# Side-chain changes in a minibinder against a bacterial HTH HARE-type domain-containing protein

The target was a bacterial HTH HARE-type domain-containing protein.

Target sequence: MENQQEIILKTLEILLEIQLSSVKKALGKDVSKSNIIRRKSVKRKSMIEYCVQILTGEQGPLHVDKLVNILEERFGRVTDRDPLSSALAKKAKQGLLVRRVSPAMFEILS

Starting minibinder: HPFSEEEFTELGQRIIKEELRNPLELWETFGYLDDENFDLFERLAYELERVFPGQGVEQFDLDFEDDESLYNFFQFVLSQ

All structures and binding outcomes were computed, with no experimental measurement.

## N37->D and E65->L

N37->D with E65->L was predicted to be tolerated, without improving on the starting design, which was kept. Binder D37 preserved a hydrogen bond to target S21 and added a salt bridge to K25. In the binder's loop, L65 met target S46 but lost the backbone hydrogen bond to R44. Gain and loss may have cancelled.

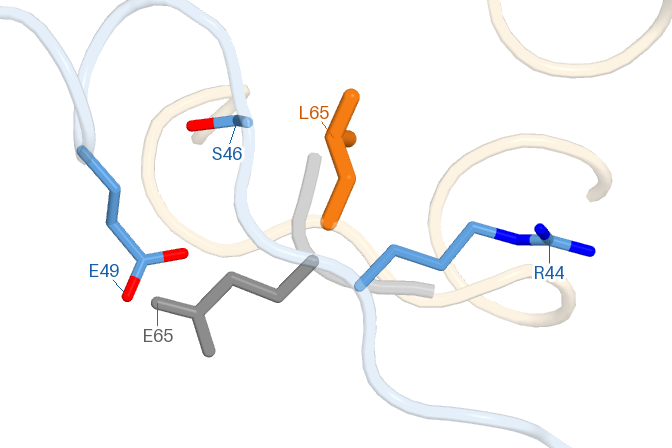
E65->L beside target R44, S46 and E49, with the old side chain gray, the new one orange and target residues blue. Throughout, dashed lines are the polar contacts of just the one model drawn; the text counts only contacts that most of the models share.

## E42->R and L44->I

Combining E42->R and L44->I in the binder's second helix left predicted binding about the same, and neither was retained. Arginine exchanged a salt bridge with target R77 for hydrogen bonds to T79 and the V78 backbone. Isoleucine covered the same hydrophobic target residues as leucine: I14, L15 and I18.

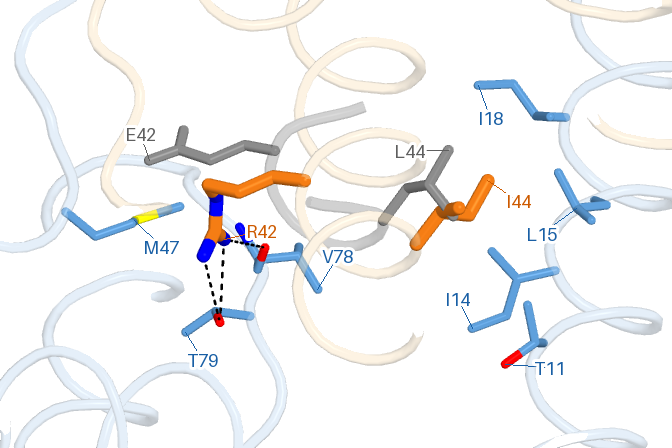
L44->I and E42->R with target T11, I14, L15, I18, M47, V78 and T79.

## E19->L and T29->Y

The mutant carrying E19->L and T29->Y was predicted to diminish binding. In the binder's first helix, L19 gained nonpolar contact with target L15 but gave up glutamate's hydrogen bond to Q19, possibly a poor exchange. Binder position 29 made no lasting contact in either form.

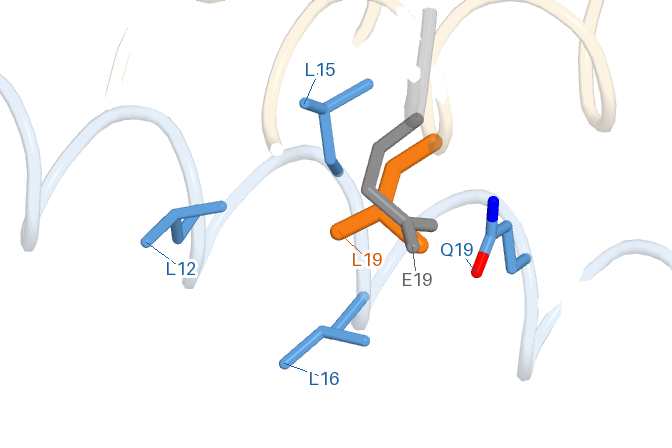
E19->L among target L12, L15, L16 and Q19.

## G12->D and L48->A

Together, G12->D and L48->A were predicted to be severely damaging, leaving no reliable binding geometry. Binder G12 and L48 had only grazed target I8 and T11, respectively. Aspartate may have crowded a charge against a hydrophobic surface, or alanine may have loosened the binder's core.

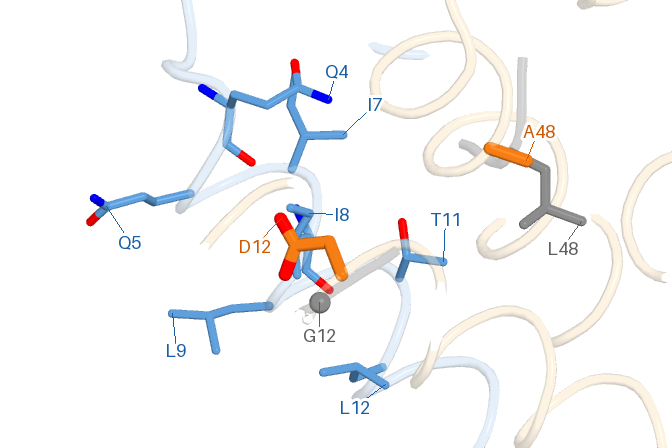
G12->D and L48->A superimposed on the earlier pose, near target residues including I8, T11 and L12.

## F8->M, E42->T, R50->E and D66->L

The changes F8->M, E42->T, R50->E and D66->L were predicted to destabilize the complex greatly, and the binder's placement became uncertain. Binder F8 had rested against target Q5, I8 and L9, whereas D66 was peripheral. Binder E42 and R50 had formed salt bridges with target R77 and E2, respectively. Placing glutamate near target E2 and D82 plausibly introduced repulsion, although no change was isolated.

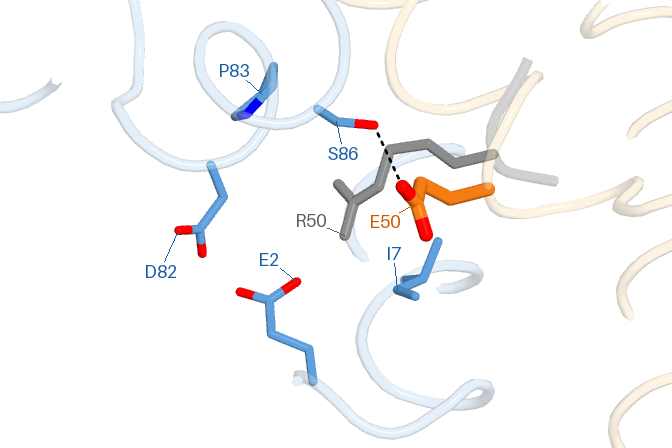
R50->E with target E2, I7, D82, P83 and S86.

## T29->Q and Y46->I

Pairing T29->Q with Y46->I was predicted to diminish binding. Binder Y46 had spanned target M47, P83, L84 and A87, and the shorter, beta-branched isoleucine held none of them steadily. This loss was the likelier cause, since binder position 29 still lacked a stable partner.

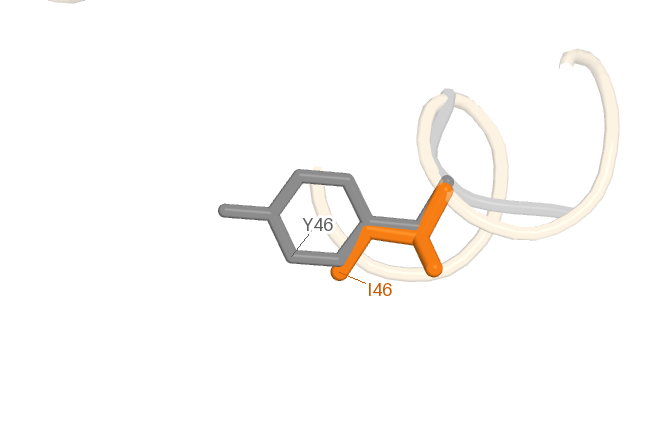
Y46->I, with the old binder superimposed on the new pose.

## E19->A and E65->D

E19->A and E65->D were jointly predicted to destabilize the complex. Alanine removed the hydrogen bond to target Q19, while aspartate lost the backbone bond to target R44 and remained near the like-charged E49. Either loss could have contributed.

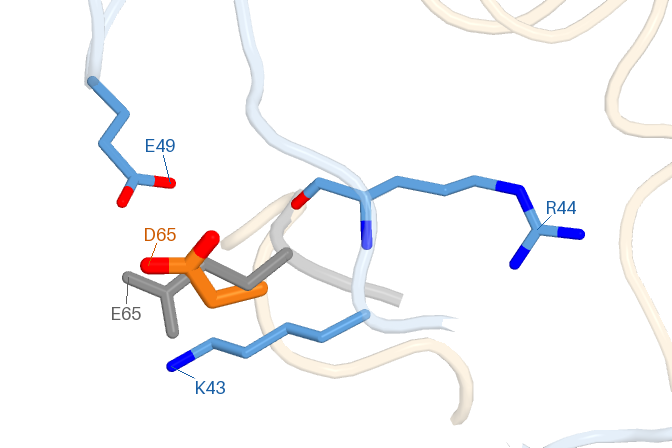
E65->D near target K43, R44 and E49.

## Q13->W and F30->K

Introducing Q13->W and F30->K was predicted to diminish binding sharply, and no dependable arrangement emerged. Binder Q13 had only brushed target Q4, and binder F30 had no consistent target partner, so the contacts did not explain the result.

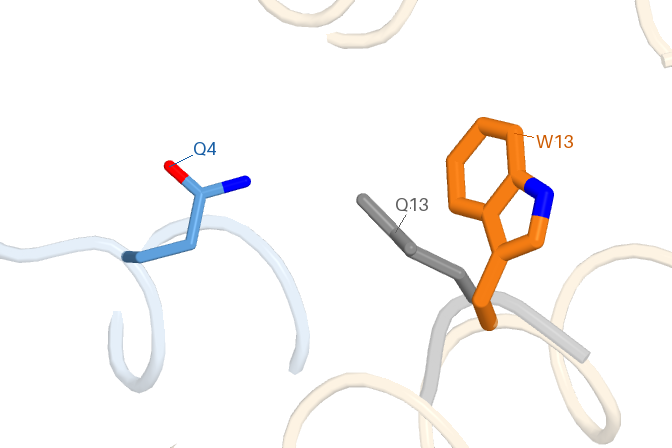
Q13->W overlaid on the earlier pose beside target Q4.

## N37->L and L44->M

N37->L with L44->M was predicted to stabilize the complex, and this mutant became the best design so far. Binder L37 replaced a hydrogen bond to target S21 with packing against S21 and K25, while binder M44 still covered target I14, L15 and I18. Leucine may have suited the lysine's aliphatic stem, and flexible methionine may have fitted the hydrophobic patch more closely. Their contributions could not be separated.

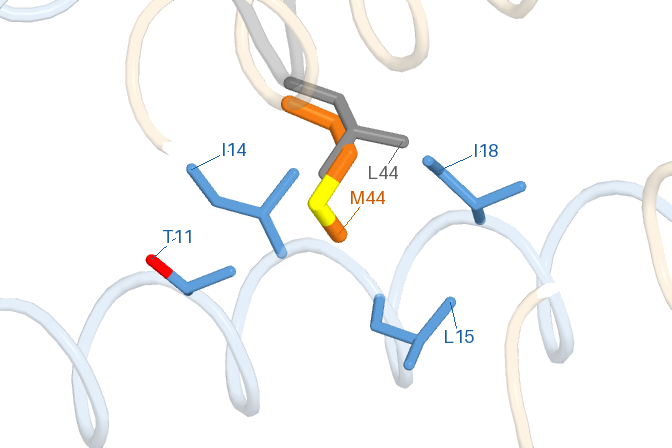
L44->M against target T11, I14, L15 and I18.

## I16->V and E42->Y

On this new background, I16->V with E42->Y was predicted to be damaging. The smaller valine retained target T11 and L12 but no longer reached I8. Tyrosine stayed against target M47 but lost both the hydrogen bond to its backbone and the salt bridge to R77. Nonpolar and polar losses may both have mattered.

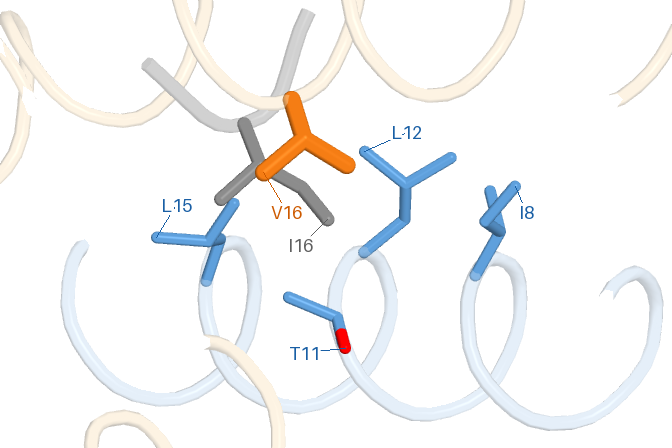
I16->V facing target I8, T11, L12 and L15.

## P23->K and F41->Y

The pair P23->K and F41->Y was predicted to destabilize the complex severely, leaving its geometry unresolved. Binder P23 had lain against target L15, I18 and Q19, and binder F41 against target I18. A charge or hydroxyl was perhaps poorly accommodated on this largely nonpolar surface.

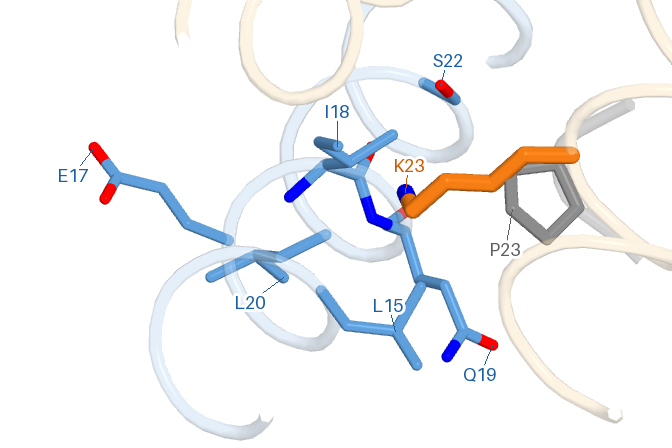
P23->K placed on the earlier pose, near target residues including L15, I18 and Q19.

## F8->I, E19->F, F30->L and D63->N

Combining F8->I, E19->F, F30->L and D63->N was predicted to be highly damaging. Binder F8 had contacted target Q5, I8 and L9, while E19 made only glancing contact. Binder F30 had met target A26, and binder D63 had hydrogen-bonded to target S46. Without a trustworthy model of the mutant complex, the cause remained unclear.

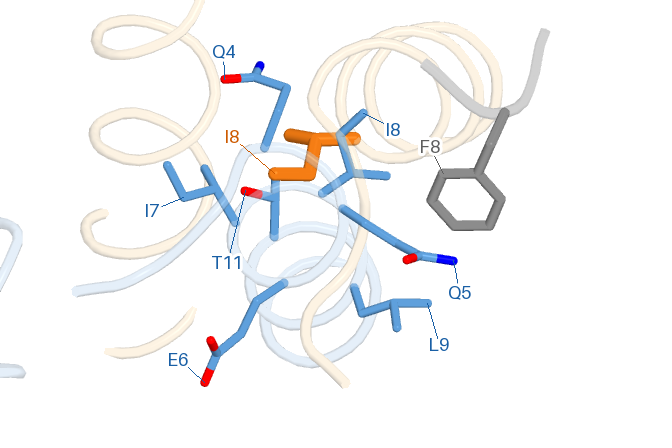
F8->I overlaid on the earlier pose, near target residues including Q5, I8 and L9.

## T29->D and R43->Y

T29->D with R43->Y was predicted to diminish binding greatly, and the binder could not be placed reliably. Binder T29 had no steady partner, but binder R43 had lain along target V78 and T79 and paired with D80. Tyrosine could not supply that salt bridge, which offered one possible explanation.

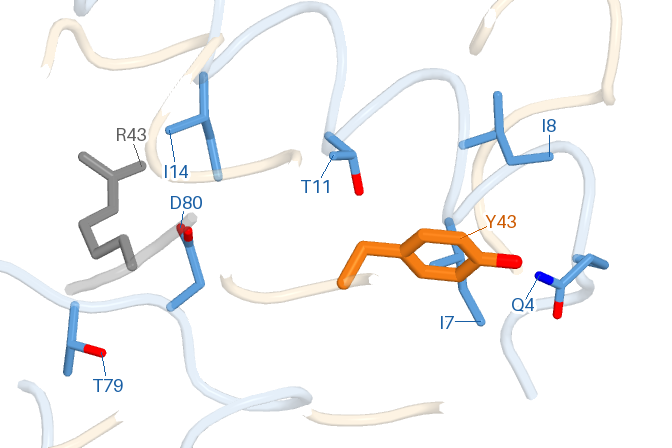
R43->Y superimposed on the earlier pose, near target residues including I14, T79 and D80.

## L26->K, F30->L, G31->E and L37->F

The mutant bearing L26->K, F30->L, G31->E and L37->F was predicted to destabilize the complex. Binder K26 scarcely reached target S22, binder L30 lost target A26, and the backbone bond from position 31 shifted from target R39 to K40. The larger F37 added contact with target S22, apparently without offsetting these losses.

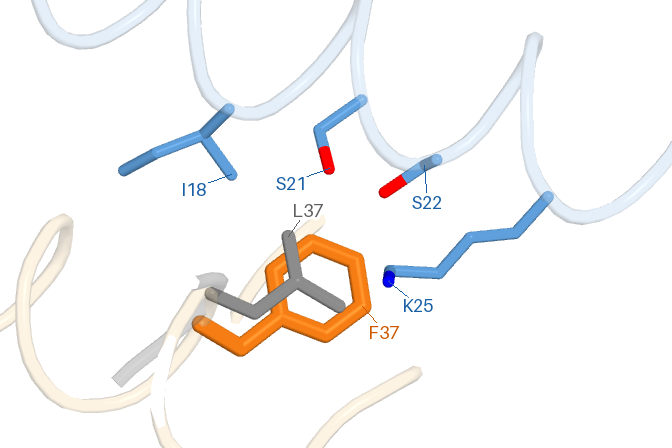
L37->F beside target I18, S21, S22 and K25.

## Y32->S and E47->H

Y32->S and E47->H were together predicted to boost binding, and both were carried forward. Binder E47 had sat near the like-charged target D80. Histidine instead hydrogen-bonded to D80, kept target T11 and P83, and added K10 and I14. Relieved repulsion and broader packing probably outweighed the contact with target R39 that serine gave up.

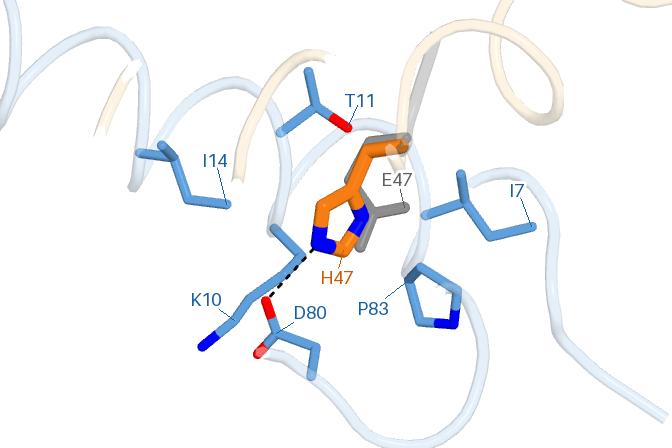
E47->H among target I7, K10, T11, I14, D80 and P83.

## R50->I and E65->D

Adding R50->I and E65->D was predicted to be advantageous, giving a new best design so far. Isoleucine surrendered the salt bridge to target E2 but kept I7 and P83, suggesting that nonpolar contact sufficed there. Binder D65 formed a salt bridge with target K43 and, unlike in its earlier pairing with E19->A, preserved the backbone bond to target R44. Its behavior thus seemed to depend on context.

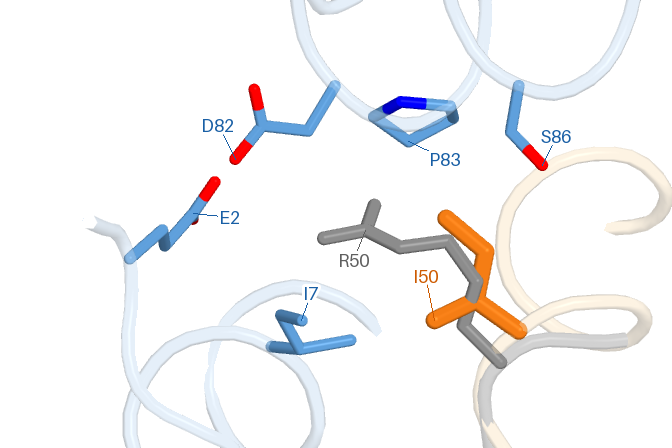
R50->I with target E2, I7, D82, P83 and S86.

## F8->Y, P23->A, Y46->L and L62->P

The set F8->Y, P23->A, Y46->L and L62->P was predicted to stabilize the complex and was retained. Binder Y8 kept only target Q5, binder L46 kept only target M47, and A23 merely skimmed the surface. In the binder's loop, however, P62 extended leucine's contact with target A87 to K90 and K91. Proline may also have stiffened the loop, but the contacts only partly explained the gain, and no single change could be credited.

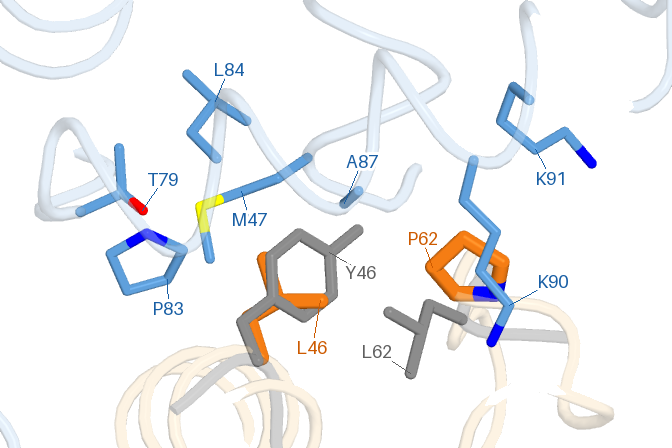
Y46->L and L62->P with target M47, T79, P83, L84, A87, K90 and K91.

## The resulting design and what the predictions favored

This last mutant was the best overall and was predicted to boost binding greatly over the start. It carried F8->Y, P23->A, Y32->S, N37->L, L44->M, Y46->L, E47->H, R50->I, L62->P and E65->D.

Final sequence: HPFSEEEYTELGQRIIKEELRNALELWETFGSLDDELFDLFERMALHLEIVFPGQGVEQFDPDFDDDESLYNFFQFVLSQ

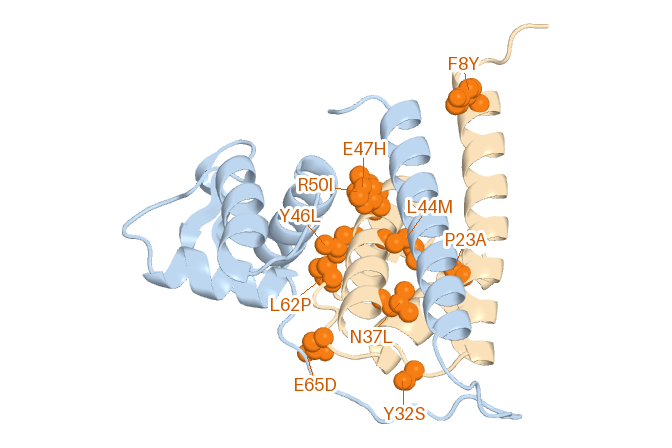
The final complex, with the target pale blue, the binder pale orange and side chains differing from the start as orange spheres.

The predictions favored hydrophobic coverage of the target helix running through I7, I8, L12, I14, L15 and I18, supplied by binder I16, L37, L40, F41, M44 and I50. Around it they favored complementary polar groups: binder R43 and H47 at target D80, binder E19 near target Q19, and acidic binder residues 34, 39, 42 and 65 facing target K25, R44, R77 and K43. Leucine at binder position 46 and proline at 62 were accommodated against target M47 and the A87, K90 and K91 patch, respectively.

Because changes always came in groups, the warnings were tentative. The predictions disfavored mutants that shortened binder I16, put isoleucine at 46, replaced E19 or R43, placed an acid at 50, or brought charge to positions 12 and 23 beside the target's hydrophobic helix face.